# Tuning a nanobody against the PpiC domain of PpiD

The surface this nanobody covers is made of two helical stretches and the loop between them, with polar and hydrophobic side chains lying close together. It belongs to the PpiC domain of the periplasmic chaperone PpiD from Haemophilus ducreyi.

Target sequence: KGETHLAHIQLANEEKAKQVAEALKQGTDFAMLANDTSTDSLSAQQGGDLGWTKAGIFPEIFEQTANALAINEVSEPVKVDNNYHIIKVLD

Starting nanobody: QVQLQESGGGLVQAGSSLRLACAATGSILSLYFVGWYRQAPGKQRGMVAIITPKGRIDYADSVKGRFTISRDNAKNTVYLQMNSLKPEDTATYYCHAFRIGDEDDDDDDDDYWGQGTQVTVSS

Modelled complex:
Amino acid sequence: KGETHLAHIQLANEEKAKQVAEALKQGTDFAMLANDTSTDSLSAQQGGDLGWTKAGIFPEIFEQTANALAINEVSEPVKVDNNYHIIKVLD
Amino acid sequence: QVQLQESGGGLVQAGSSLRLACAATGSILSLYFVGWYRQAPGKQRGMVAIITPKGRIDYADSVKGRFTISRDNAKNTVYLQMNSLKPEDTATYYCHAFRIGDEDDDDDDDDYWGQGTQVTVSS
């Protein structure tokens, strides 16, 4: 209740994030890309899966991006602090 | 700088097998996500099979169990073994290689497509 099942791919720079976003648009599996490319090593091992999360856990930009997504929709790259994230709602 | 050469396409009857090869020069394919994509007339290009630098493999549902992607690092070549071919598999097949996760300022040269090889399956 009030929780969202989210995944993300964290990347160190915008160019890599754009490359990952393009691969996703061309059909490469989100979990495979997360496993191979995400700099968030803990979630990367789980296909980017962050688990069920409550509002207020993540920085505002991350949450705003996630809240705009439909289930199974993947975001464009967004800058969060010093990293870029591609976010997916798994629900 | 990286060049991809596809081969192995052709005209075959339904139920036949073909093996496509994507050989690379200018870089080491094991450092790349390498995939086979196909585009039939009037359709969008779609992923068929992909192998990652870490060796993970995925297939489109429509080919699972019939097609096998593999990598031969000694020959710097990725293969697509296509068994039990159906007329619906008729398409131009493209090899695609891209690299992500390298640190420091990579430019646009990390994304390469081959020119495609035609596979036509007749009944």

Nothing here is measured: all structures and binding effects are computational predictions. Residues are numbered sequentially along each chain, without an antibody numbering scheme. Mutations are always in the binder, and each design is built on and compared with the template, the best design so far. The starting nanobody is the first template, and its placement on the target is uncertain.

## CDR1 and CDR2

Asparagine in place of Phe33, in CDR1, is computed to be unfavorable. Neither version has a reliable pose, so there are no contacts to compare, though losing a large hydrophobic ring is a plausible cost.

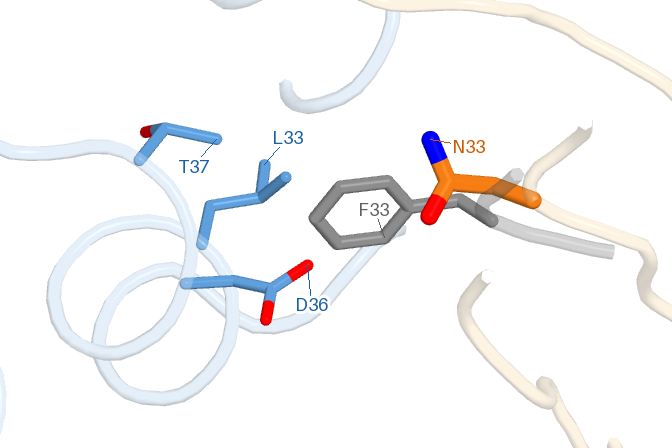
Asparagine in place of Phe33 near target Leu33, Asp36 and Thr37, with the old side chain gray, the new one orange and target residues blue. Each close-up shows one of several predicted models, with close polar atoms joined by dashes; only those that persist from model to model count as bonds in the text.

With tyrosine in place of Thr52, in CDR2, predicted affinity decreases. The pose remains uncertain. A bulky ring may be hard to fit where a small side chain stood.

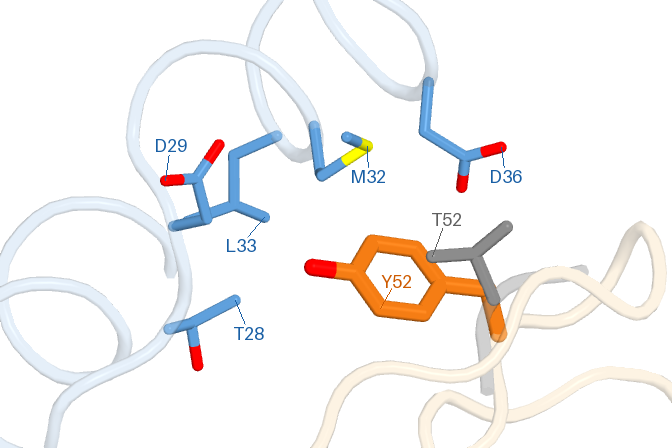
Tyrosine in place of Thr52, with target Thr28, Asp29, Met32, Leu33 and Asp36.

A design with methionine in place of Thr52 and glutamate in place of Asp58 ranks worse. Both CDR2 side chains grow longer, and position 58 stays negative. With the pose still unsettled, neither mutation can be singled out.

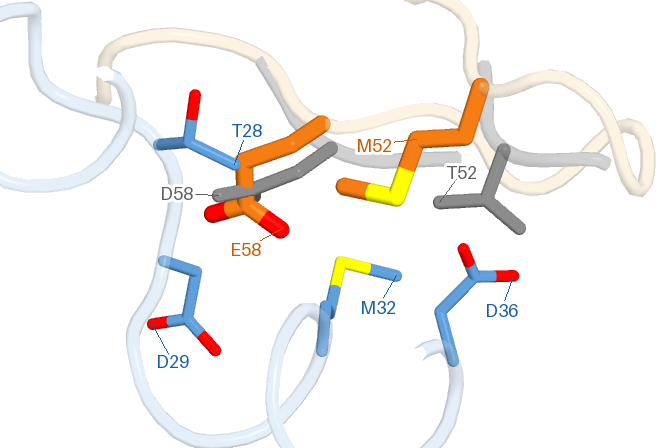
Methionine at 52 and glutamate at 58, with target Thr28, Asp29, Met32 and Asp36.

## The acidic run of CDR3 and the CDR2 loop

Tyrosine in place of Asp104 is predicted to be harmless, but no help. It removes one charge from a long acidic run in CDR3 without settling the pose, and the template stays as it is.

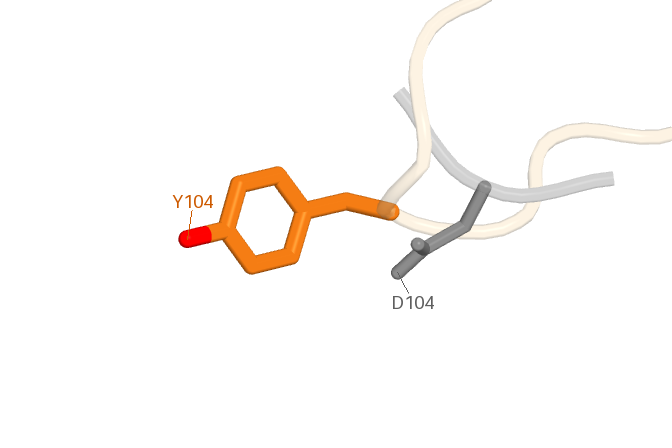
Tyrosine in place of Asp104, with the old binder laid onto the new pose and no target residue close enough to draw.

Threonine in place of Ile57, together with tryptophan in place of Asp106, is predicted to be harmful. CDR2 loses hydrophobic bulk while CDR3 gains it, and no dependable contacts show which matters.

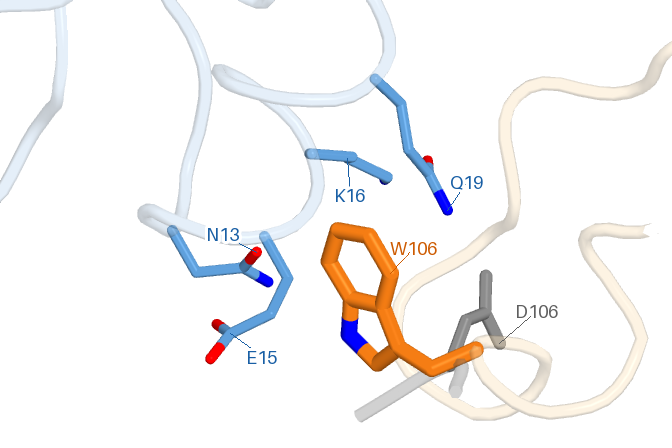
Tryptophan in place of Asp106, with target Asn13, Glu15, Lys16 and Gln19.

Lysine in place of Arg56 and methionine in place of Asp110 leave predicted affinity about the same. The first keeps a positive charge in CDR2 and the second removes a negative one from CDR3. The placement is still in doubt.

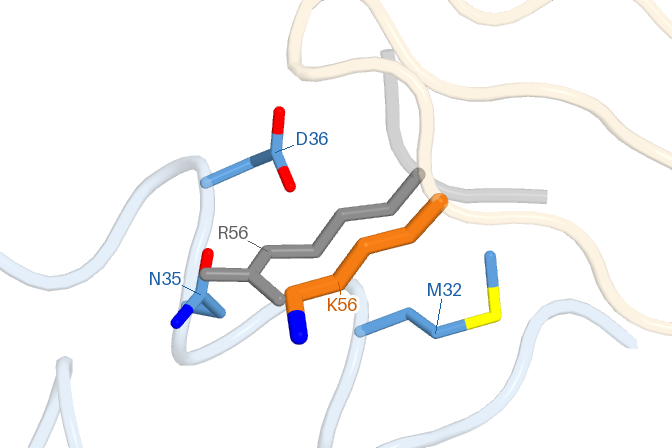
Lysine in place of Arg56, with target Met32, Asn35 and Asp36.

Given phenylalanine in place of Ile50 and glutamate in place of Asp102, the nanobody is predicted to bind more weakly. Each mutation keeps the side chain's general character while enlarging it, but without a trustworthy pose the cause is unknown.

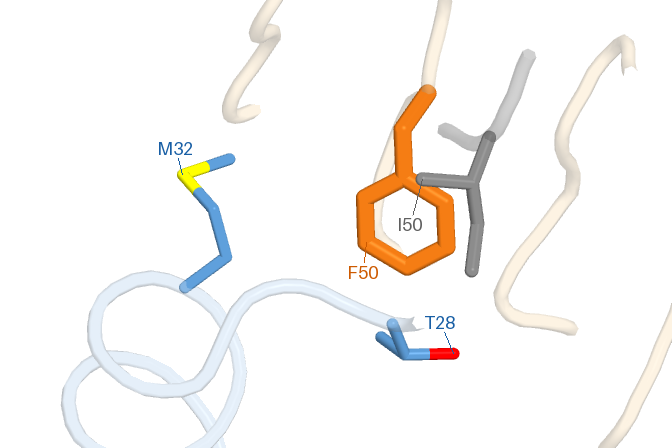
Phenylalanine in place of Ile50, with target Thr28 and Met32.

Combining arginine in place of Lys54 with tyrosine in place of Asp102 is computed to be unfavorable. Position 54 stays positive, while 102 trades its charge for a ring. No defined interface emerges to explain the loss.

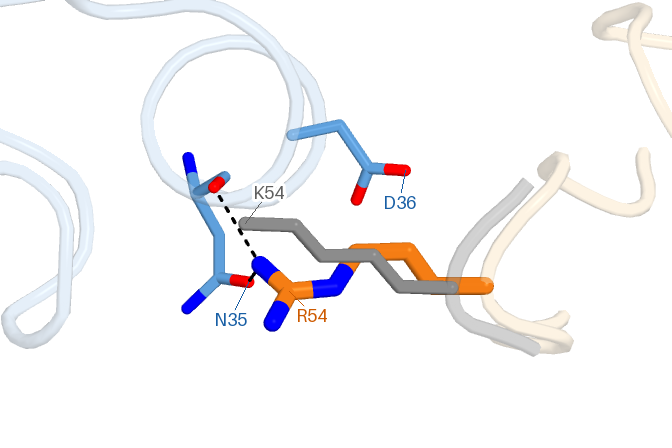
Arginine in place of Lys54, with target Asn35 and Asp36.

Leucine in place of Arg56 ranks about level with the template. Losing this charge has little computed effect, although that says little while the binder has no settled position.

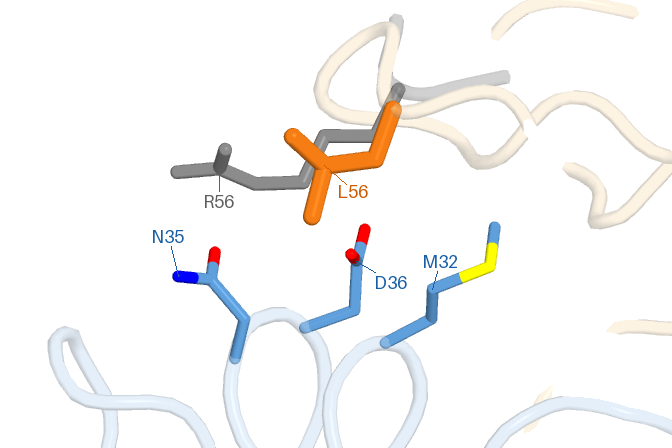
Leucine in place of Arg56, with target Met32, Asn35 and Asp36.

Predicted affinity decreases with asparagine in place of Lys54. The long, positive side chain becomes short and neutral. Its reach or its charge could matter, but the uncertain pose cannot confirm either.

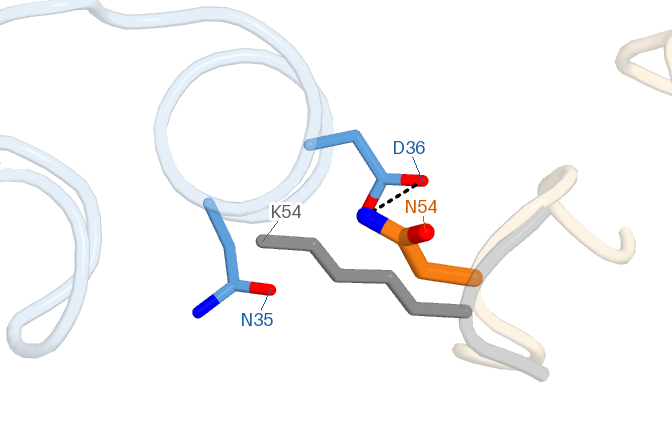
Asparagine in place of Lys54, with target Asn35 and Asp36.

Arginine in place of Ile100, paired with tyrosine in place of Asp104, ranks worse. Again the pose is unreliable. Since tyrosine at 104 is neutral alone, suspicion falls on exchanging the hydrophobic isoleucine for a charge.

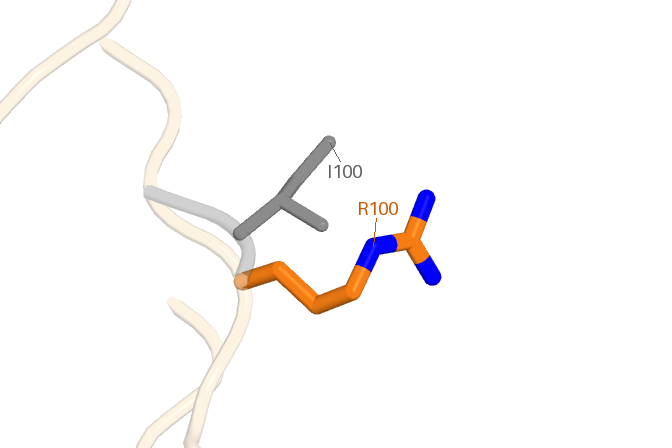
Arginine in place of Ile100, with the old binder laid onto the new pose and no target residue near enough to show.

## CDR2 and the target's connecting loop

With glutamine in place of Asp58, the nanobody is predicted to bind more tightly. A well-defined pose now appears. Gln58 hydrogen-bonds to the backbone of target Gly27 and Asp29, and rests against target Thr28, Asp29 and Met32. An amide can donate hydrogen bonds that a charged aspartate cannot, and it probably also avoids repulsion from target Asp29. This design becomes the template.

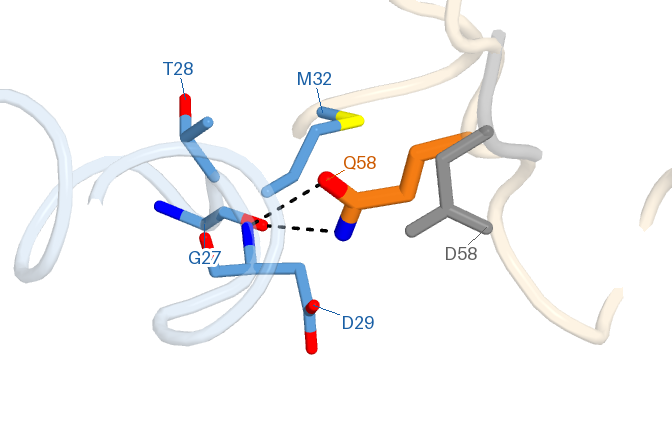
Glutamine in place of Asp58, with target Gly27, Thr28, Asp29 and Met32.

Aspartate in place of Gln58, along with glutamate in place of Asp107, ranks far worse. The pose becomes uncertain again, and the glutamine's hydrogen bonds are gone. Binder Asp107 has no steady target contact in the template, so the reversal at 58 is the likelier cause, consistent with the previous design.

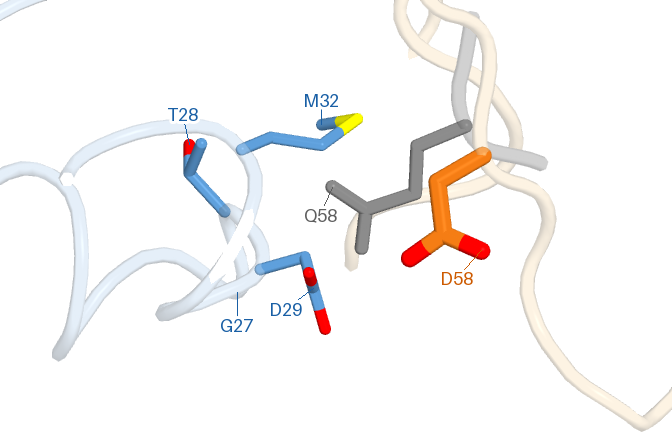
Aspartate in place of Gln58, with target Gly27, Thr28, Asp29 and Met32.

Serine in place of Thr52 and arginine in place of Gln58 give little change in predicted affinity. Where the threonine leans on target Met32 and Asp36, serine keeps the Met32 contact and hydrogen-bonds to Asp36. Arg58 forms a salt bridge with target Asp29 but gives up the backbone hydrogen bonds.

Elsewhere, binder Phe33 gains contact with target Met32, while binder Ile50 loses target Thr28 and binder Arg56 loses both its packing on target Met32 and its hydrogen bond to target Asn35. Gains and losses may cancel, and the template is unchanged.

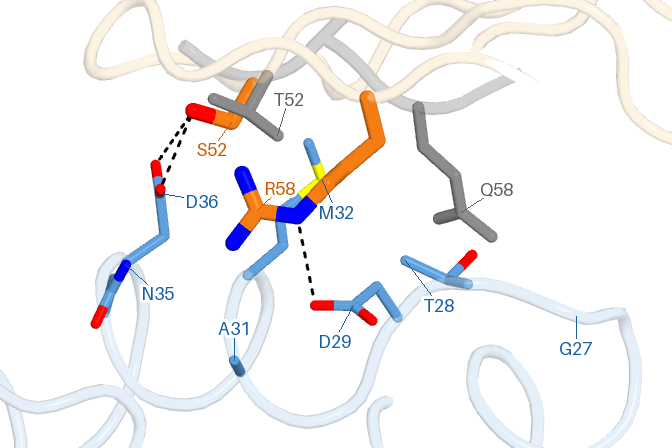
Serine at 52 and arginine at 58, with target residues including Asp29, Met32 and Asp36.

## Binder contacts along the target helices

Serine in place of Thr52, this time with tyrosine in place of Asp110, is computed to be strongly favorable. Ser52 again hydrogen-bonds to target Asp36 and touches target Met32. Tyr110, like the aspartate before it, only grazes target Gln19. Binder Gln58 adds a hydrogen bond to target Asp29, and binder Phe33 gains contact with target Met32 as binder Arg56 and Gln58 lose it.

Dropping threonine's methyl group may let the hydroxyl and its neighbors fit better, but neither mutation is tested alone, so the credit belongs to the pair. Both enter the template.

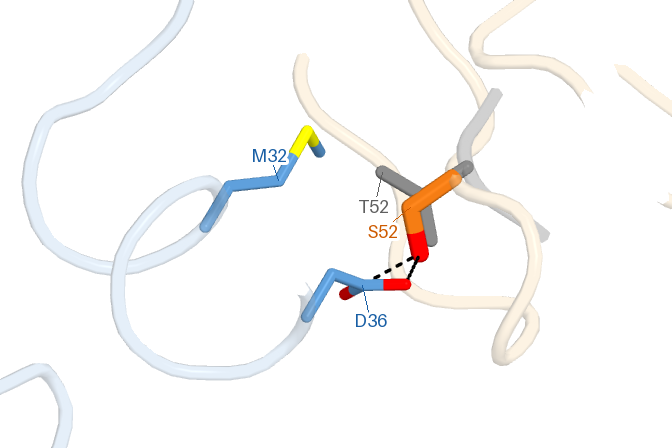
Serine in place of Thr52, with target Met32 and Asp36.

Valine in place of Phe33, combined with tyrosine in place of Asp102, sharply decreases predicted affinity. The pose is no longer dependable. In the template, Phe33 spans target Met32, Leu33, Asp36 and Thr37, whereas Asp102 just brushes target Glu15 and Lys16. Valine is probably too small to cover the ring's patch, though the tyrosine may contribute to the loss.

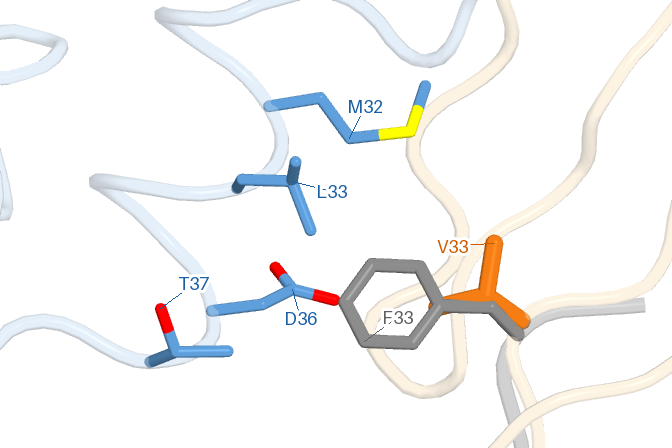
Valine in place of Phe33, with target Met32, Leu33, Asp36 and Thr37.

Threonine in place of Arg56 and histidine in place of Glu103 together rank about the same as the template. Position 56 trades its packing and hydrogen bond with target Asn35 for a hydrogen bond to target Asp36. Position 103 goes from faint contact with target Asn13 and Glu15 to packing and hydrogen bonding with Glu15. The new contacts bring no clear computed gain, and neither mutation is kept.

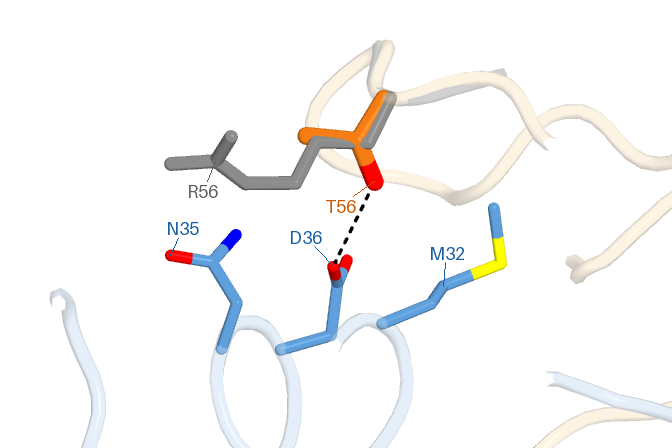
Threonine in place of Arg56, with target Met32, Asn35 and Asp36.

Glycine in place of Asp102 is predicted to be harmless. The marginal contacts with target Glu15 and Lys16 disappear, which suggests that this side chain adds little. The template keeps its aspartate.

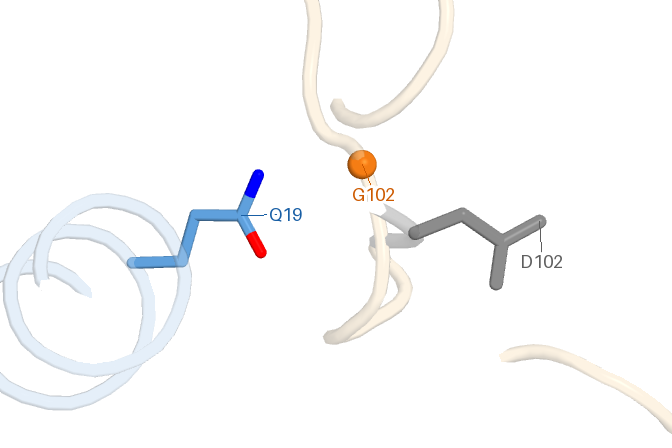
Glycine in place of Asp102 near target Gln19, with the old binder laid onto the new pose.

## The margins of CDR1 and CDR2

With serine in place of Ile28 and leucine in place of Ile57, predicted affinity increases. Binder position 28, in CDR1, has no steady target contact in either form, and position 57 only skims target Met32 in both. The contacts do not explain the gain. Both mutations are carried forward.

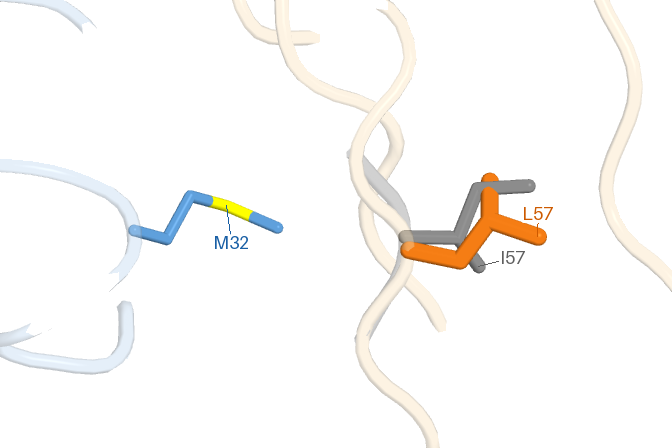
Leucine in place of Ile57, with target Met32.

## What the target wants from a binder

That last design is the best overall. It carries Ser28, Ser52, Leu57, Gln58 and Tyr110, ranks far better than the start, and has a confidently predicted interface.

Final nanobody: QVQLQESGGGLVQAGSSLRLACAATGSSLSLYFVGWYRQAPGKQRGMVAIISPKGRLQYADSVKGRFTISRDNAKNTVYLQMNSLKPEDTATYYCHAFRIGDEDDDDDDYDYWGQGTQVTVSS

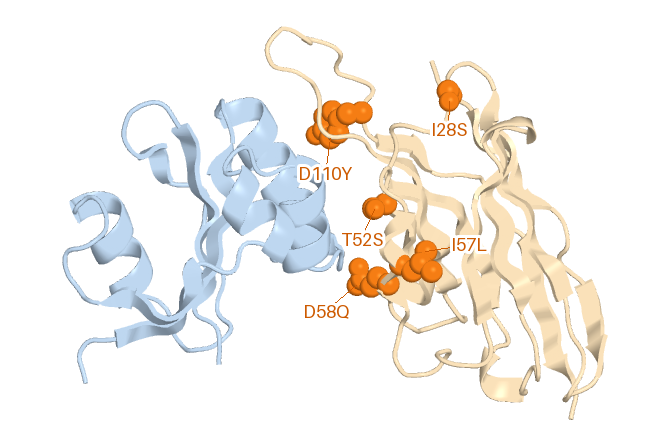
The final complex, with the target pale blue, the binder pale orange and side chains that differ from the start as orange spheres.

The predictions favor hydrophobic cover across the two helices. Binder Phe33 lies over target Met32, Leu33, Asp36 and Thr37, and binder Ile50 meets target Thr28 and Met32. From CDR3, Phe98 rests on target Ala23, Thr28 and Leu33, while Ile100 rests on target Lys16, Gln19, Val20 and Thr37. Binder Gly101 adds a backbone hydrogen bond to target Gln19, which binder Tyr110 also packs against.

Beside this patch, they favor hydrogen-bond donors in CDR2: glutamine at 58 for the target's Gly27–Asp29 loop, a small serine at 52 for target Asp36, and lysine at 54 for target Asn35 and Asp36. Binder Arg56 also bonds to target Asn35, but that position appears tolerant.

The predictions argue against an acid at binder position 58, a bulky side chain at 52, shrinking Phe33 and replacing Lys54. Phenylalanine at 50, arginine at 100 and tyrosine at 102 also call for caution, although each appears only alongside another mutation.